Biochemist: The target is immunity protein Imm1 from Actinokineospora alba: MHVLTTTAPFGATLRTTDGGGVASELVVGIHDNRGALYYSDDTGSWYTHGPTPDDHGPVYAEVDFPDHSEIPAADIRAALTEYVHKQARPIGVTWKQDPFAG

The starting binder is a nanobody: QVQLVETGGGLVQAGGSLRLSCAASGNIFSINIMGWFRQAPGKQRELVAAIGIGGTTIYADSVKGRFTISRDNTKGSVYLQMNSLKPEDTAVYYCAASRGRTGPLRFDYWGRGTQVTVSS

In silico complex, binder last:
Amino acid sequence: MHVLTTTAPFGATLRTTDGGGVASELVVGIHDNRGALYYSDDTGSWYTHGPTPDDHGPVYAEVDFPDHSEIPAADIRAALTEYVHKQARPIGVTWKQDPFAG
Amino acid sequence: QVQLVETGGGLVQAGGSLRLSCAASGNIFSINIMGWFRQAPGKQRELVAAIGIGGTTIYADSVKGRFTISRDNTKGSVYLQMNSLKPEDTAVYYCAASRGRTGPLRFDYWGRGTQVTVSS
């Protein structure tokens, strides 16, 4: 998947399935040269943990990512490629647990 | 459907306090996460604080230690206590609510907002 930098937010939801149900979900939001990810499966859910402080909390694709979720778009693209090929949570980015998981 | 109505906004001097309230009505049993957002002119809206039905809270870094979110599940209300207010807290504050217990934070219902203005 190839994502272009734009002035408008871009978002996508990718899923894997097994046994007739959803096995995992990866939600992607990108705006300009940065974005954020949310990943979930039956073991938990996570947001990306970015190195840049966010004074305003990123909002992409109608998802209100927590502060410190934003990472470079290049890292998003690499994670999407990994997810599509391995059908597992990408390991090339840093994650933090979803505080409202349950 | 759910309707959200904010109250408590106004003009306050820097260093002062305000308490925002949000009342939910309609099918409030469908609500899981409630939160407060703000948007200043020319800026993106931002999540200020959110609270889950079980009491878990998150805060934006810019408000930690100064703002406290709380919730009354019996009334379907959420509150934001804002202390030590700064001019940069000036914004329209929106109450928001999410239906889902799974997936990323997505807020399905929004209030009309209440203006908070903090003068020097």

Where do they meet?

Structural biologist: On the target's strand residues Val27, Tyr38 and Tyr47, and its loops around Asp64 and Phe100. The nanobody uses all three CDR loops and some framework. Every structure and binding outcome here is predicted, not measured. Numbering runs sequentially along each chain, without an antibody scheme.

Biochemist: Call the best design so far the parent sequence. Does tryptophan in place of the binder's Leu105 strengthen or weaken binding?

Structural biologist: It is predicted to weaken it. Leu105, in CDR3, rests against target Phe100 while its backbone hydrogen-bonds to target Tyr47 and the Asp64 backbone. The variant has no reliable placement, so I can only infer that the large ring disturbs this arrangement. Leucine stays.

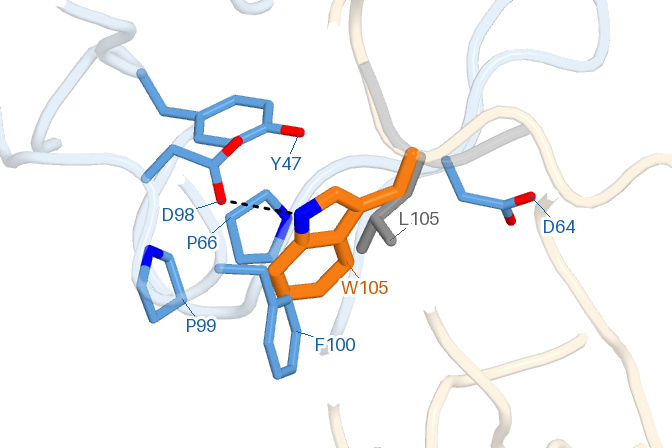
Tryptophan in place of Leu105, with the old side chain gray, the new one orange, and target residues including Tyr47, Asp64 and Phe100 blue. The close-ups each come from a single predicted structure, whose polar contacts are dashed; only those that persist from model to model count as bonds in the text.

Biochemist: With isoleucine in place of Ala50 and glutamate in place of Gly103, is binding better or worse than the parent sequence's?

Structural biologist: Far worse, by prediction, so both are dropped. Ala50 in CDR2 touches target Phe100, and the backbone of Gly103 in CDR3 hydrogen-bonds to target Tyr38. Both swaps add bulk at contact points, but no dependable complex emerges, and this step cannot separate them.

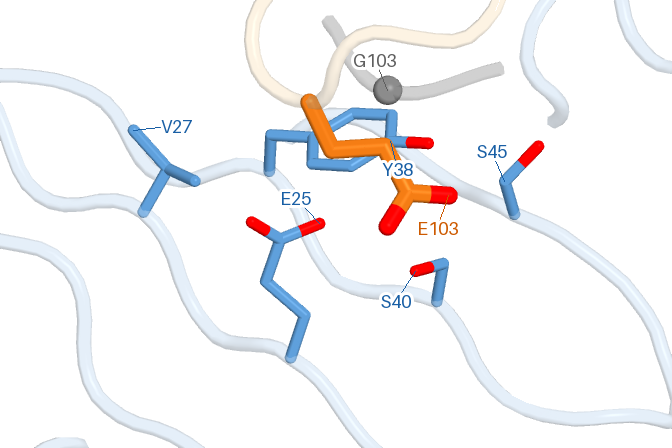
Glutamate in place of Gly103, overlaid on the earlier pose near target Glu25, Val27 and Tyr38.

Biochemist: Up, down or flat: binding with tyrosine in place of Pro104?

Structural biologist: Down, in the prediction. This CDR3 proline nestles against target Val27, Tyr38 and Val63, whereas the tyrosine variant's position is uncertain. Proline's compact ring probably suits that hydrophobic patch and stiffens the loop, and it is retained.

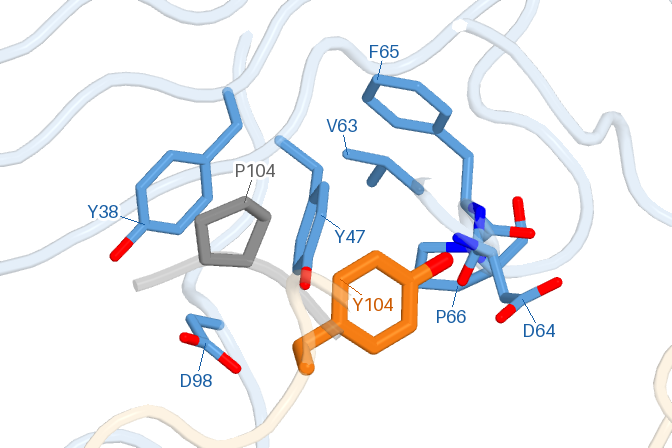
Tyrosine in place of Pro104, overlaid on the earlier pose near target Tyr38, Tyr47 and Val63.

Biochemist: Summarise the consequence of methionine in place of Ala50 with tyrosine in place of Leu105.

Structural biologist: Reduced predicted binding, so neither is kept. Both original residues touch target Phe100. Larger replacements may crowd its ring, although the variant cannot be placed well enough to tell.

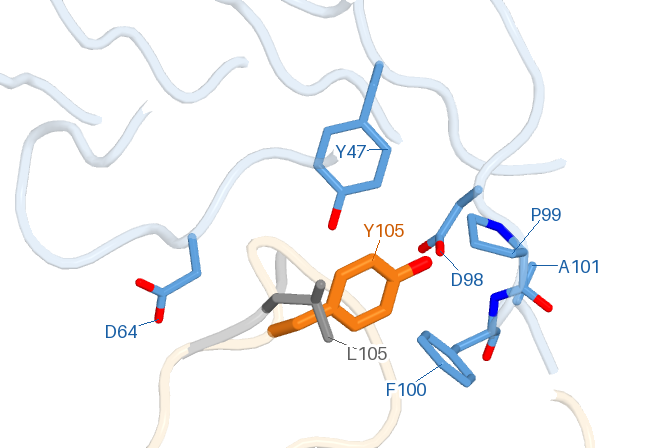
Tyrosine in place of Leu105, overlaid on the earlier pose near target Tyr47, Asp64 and Phe100.

Biochemist: Is serine in place of the binder's Gly100, with lysine in place of Arg101, good or bad news?

Structural biologist: Neither; predicted binding stays about the same. In CDR3, position 100 makes no lasting target contact either way, and lysine, positive like arginine, likewise only grazes target Phe100. The parent sequence stands.

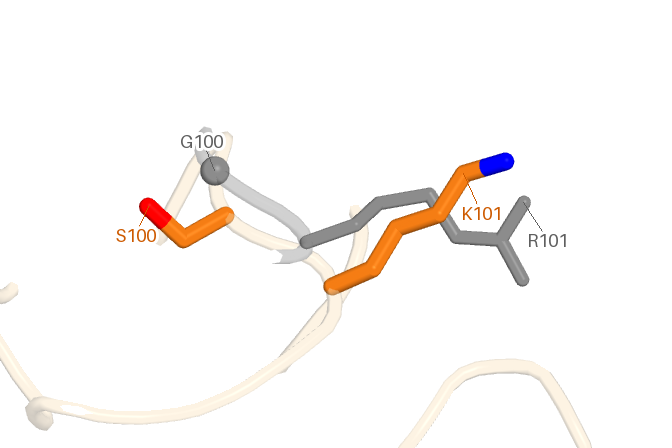
Serine in place of Gly100 and lysine in place of Arg101, with no target residue close enough to draw.

Biochemist: Do leucine in place of Ile58 and valine in place of Arg99 strengthen or weaken binding?

Structural biologist: They are predicted to strengthen it, and both enter the parent sequence. In CDR2, Ile58 lies against target Pro99 and Phe100, while leucine meets Pro66 and Phe100. Its different branching may fit these nonpolar rings better. Binder position 99, in CDR3, has no persistent contact before or after, but could act indirectly, so neither swap gets sole credit.

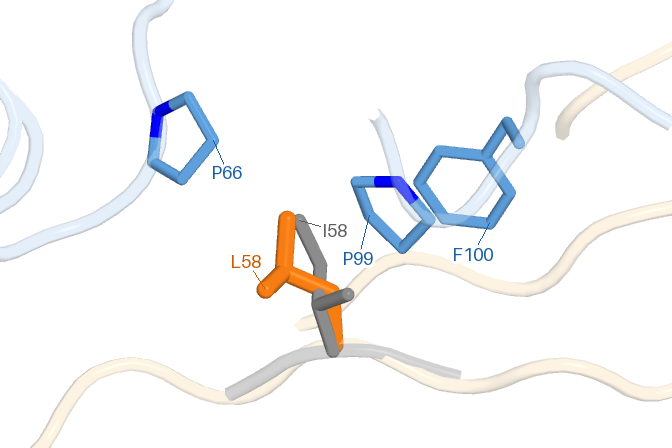
Leucine in place of Ile58, beside target Pro66, Pro99 and Phe100.

Biochemist: Is isoleucine in place of Ala50, with leucine in place of Ile51, better or worse than that parent sequence?

Structural biologist: Predicted binding is far worse, and both are discarded. Ala50 contacts target Phe100, which neighbouring Ile51 merely brushes. The variant finds no convincing pose. Isoleucine at 50 is now common to two large losses, though it comes with another swap each time.

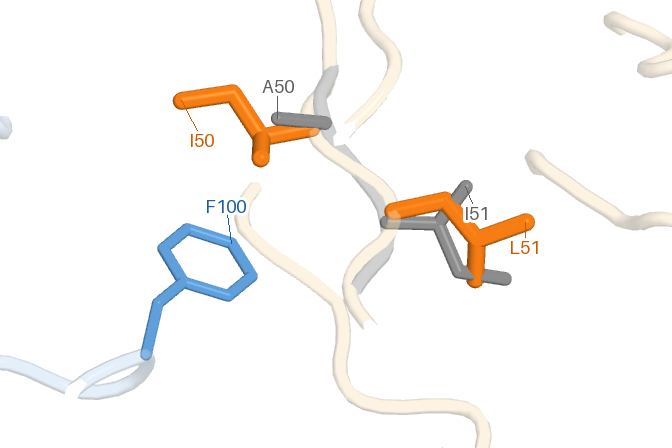
Isoleucine in place of Ala50 and leucine in place of Ile51, overlaid on the earlier pose beside target Phe100.

Biochemist: Up, down or flat with lysine in place of Ser98 and serine in place of Gly100?

Structural biologist: Predicted binding goes sharply up, and both are carried forward. The contacts don't explain it, since neither CDR3 position steadily touches the target before or after. A changed loop shape or lysine's attraction to this acidic target might contribute. The earlier neutral step containing Ser100 points toward lysine, without isolating it.

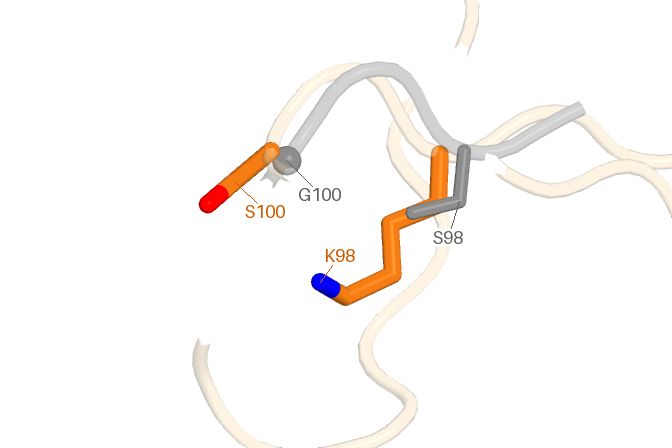
Lysine in place of Ser98 and serine in place of Gly100, with no target residue near enough to show.

Biochemist: What is the consequence of arginine in place of Ile33 with lysine in place of Pro104?

Structural biologist: Greatly reduced predicted binding, so neither stays. Ile33 in CDR1 leans on target Phe100, and Pro104 covers target Val27, Tyr38 and Val63. No trustworthy pose remains. Burying charges against these largely nonpolar surfaces is probably costly, and either swap could be responsible.

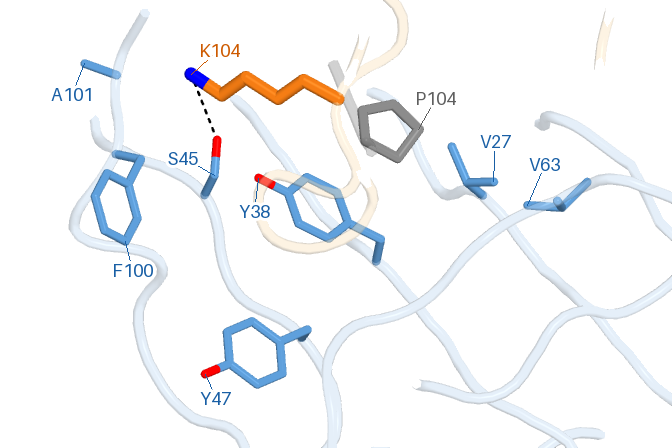
Lysine in place of Pro104, with target Val27, Tyr38, Tyr47 and Val63.

Biochemist: Is lysine in place of Leu105 good or bad news?

Structural biologist: Very bad news for predicted binding, so leucine remains. The variant cannot be confidently positioned. Lysine could in principle make the same backbone bonds to target Tyr47 and Asp64, which suggests that leucine's hydrophobic fit against target Phe100 helps hold that backbone in place.

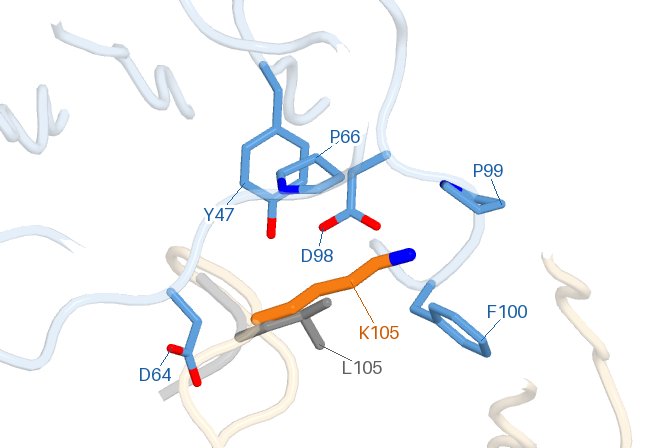
Lysine in place of Leu105, with target Tyr47, Asp64 and Phe100.

Biochemist: Does leucine in place of Arg106 strengthen or weaken binding?

Structural biologist: It is predicted to weaken it greatly. This CDR3 arginine lies along target Glu62 and hydrogen-bonds to the backbone of target Ala61. Leucine keeps the Glu62 contact but loses the bond, and a new contact between binder Leu105 and target Pro66 does not compensate. Losing a positive charge beside glutamate may also hurt. Arginine stays.

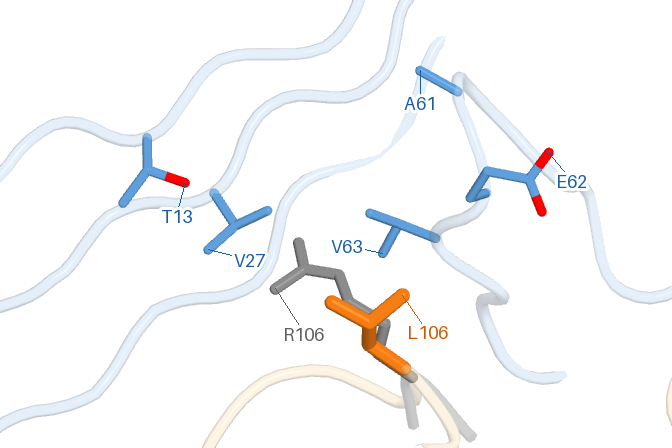
Leucine in place of Arg106, near target Ala61, Glu62 and Val63.

Biochemist: Is valine in place of Ala50 better or worse than the parent sequence?

Structural biologist: It is predicted to bind better, and joins the parent sequence. Both residues touch target Phe100, so valine's two extra carbons plausibly fill spare room beside the ring.

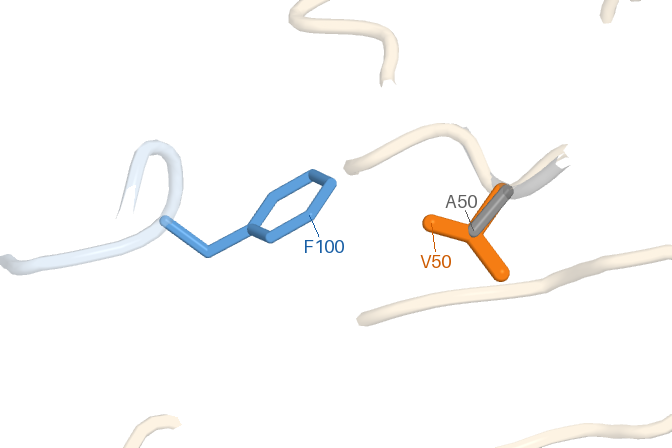
Valine in place of Ala50, beside target Phe100.

Biochemist: Up, down or flat with arginine in place of Gly103 and asparagine in place of Leu105?

Structural biologist: Far down, as modelled, and both are dropped. The original residues supply backbone bonds to target Tyr38, Tyr47 and Asp64, and the variant has no credible binding geometry. Arginine may restrict a turn that glycine allows, or polar asparagine may suit target Phe100 poorly.

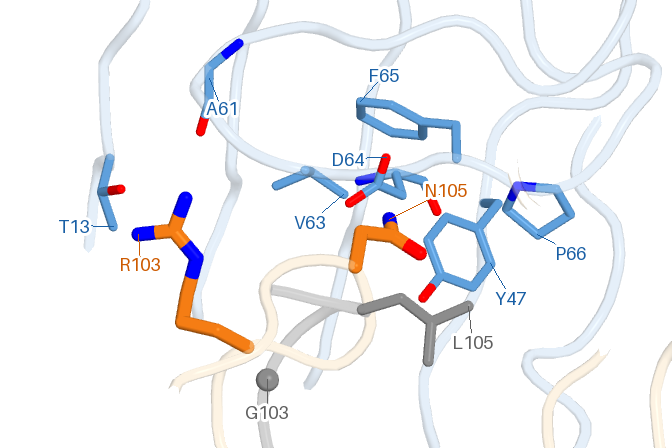
Arginine in place of Gly103 and asparagine in place of Leu105, overlaid on the earlier pose near target Tyr47, Val63 and Asp64.

Biochemist: Summarise the effect of valine in place of Ile33 with isoleucine in place of Leu58.

Structural biologist: Reduced predicted binding, leaving the parent sequence unchanged. Val33 still reaches target Phe100, and Ile58 adds target Pro99 to Pro66 and Phe100. Elsewhere, the binder's framework Gln44 loses touch with target Val59. The result fits a preference for leucine at 58, but shortening residue 33 could matter too.

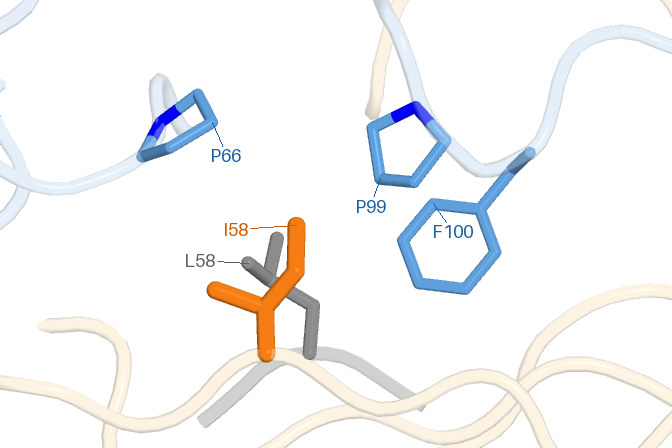
Isoleucine in place of Leu58, beside target Pro66, Pro99 and Phe100.

Biochemist: Is isoleucine in place of Val50 good or bad news?

Structural biologist: Very bad news for computed binding, so valine stays. Isoleucine still touches target Phe100, but binder Leu105 no longer does. One extra carbon apparently upsets the shared packing around that ring, which may also explain the earlier losses involving isoleucine or methionine here.

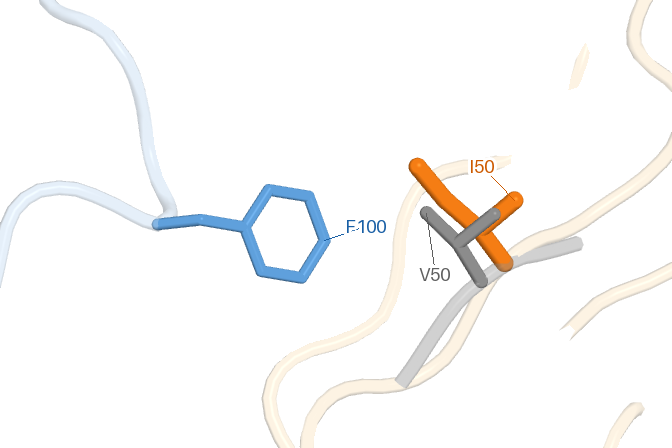
Isoleucine in place of Val50, beside target Phe100.

Biochemist: Do phenylalanine in place of Gly103 and serine in place of Leu105 strengthen or weaken binding?

Structural biologist: They are predicted to weaken it severely, and neither is adopted. With no reliable complex, the cause is uncertain. Phenylalanine might obstruct the backbone's approach to target Tyr38, while small, polar serine offers little to replace leucine against target Phe100.

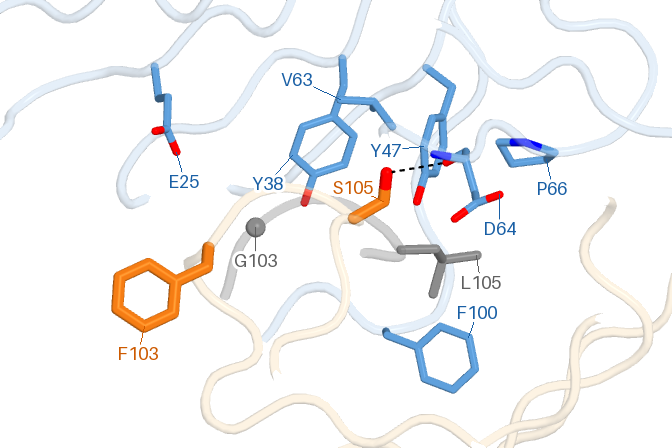
Phenylalanine in place of Gly103 and serine in place of Leu105, with target Tyr38, Tyr47, Asp64 and Phe100.

Biochemist: Which design comes out best overall?

Structural biologist: The one carrying Val50, Leu58, Lys98, Val99 and Ser100: QVQLVETGGGLVQAGGSLRLSCAASGNIFSINIMGWFRQAPGKQRELVAVIGIGGTTLYADSVKGRFTISRDNTKGSVYLQMNSLKPEDTAVYYCAAKVSRTGPLRFDYWGRGTQVTVSS

It is predicted to bind far better than the start, with moderate confidence in its interface.

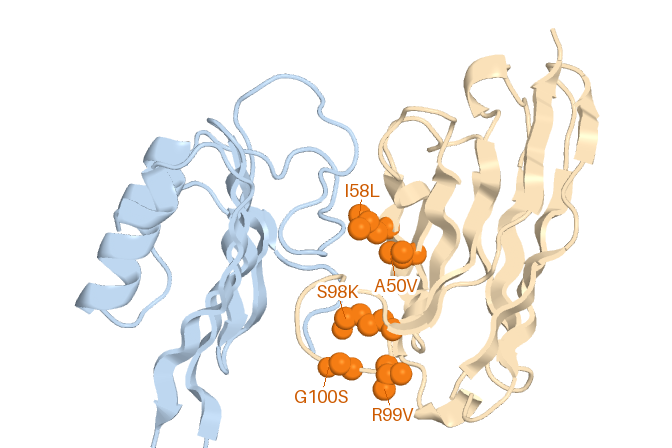
The final complex, with the target pale blue, the binder pale orange and the changed side chains as orange spheres.

Biochemist: So what does this target want from a binder?

Structural biologist: The predictions favor a closely fitted, mostly hydrophobic surround for target Phe100, made from binder Ile33, Val50, Thr56, Leu58 and Leu105. Size matters at 50, where valine beats alanine but isoleucine seems too large.

In CDR3, they favor Gly103 and Leu105 for backbone hydrogen bonds, Pro104 against the target's valines and tyrosines, and Arg106 reaching target Ala61 and Glu62. Binder Lys98, Val99 and Ser100 accompany gains without steady contacts, so their individual roles are unresolved. The framework contributes too, though no step varies it: Phe37 and a salt bridge from Arg45 engage target Asp64, Gln44 meets target Val59, and Asp61 hydrogen-bonds to target Asp67 and His68.

The predictions argue against aromatic or polar replacements for Leu105, bulky or charged residues at 103 and 104, and trading Arg106 for leucine, although the evidence at 103 comes entirely from paired swaps.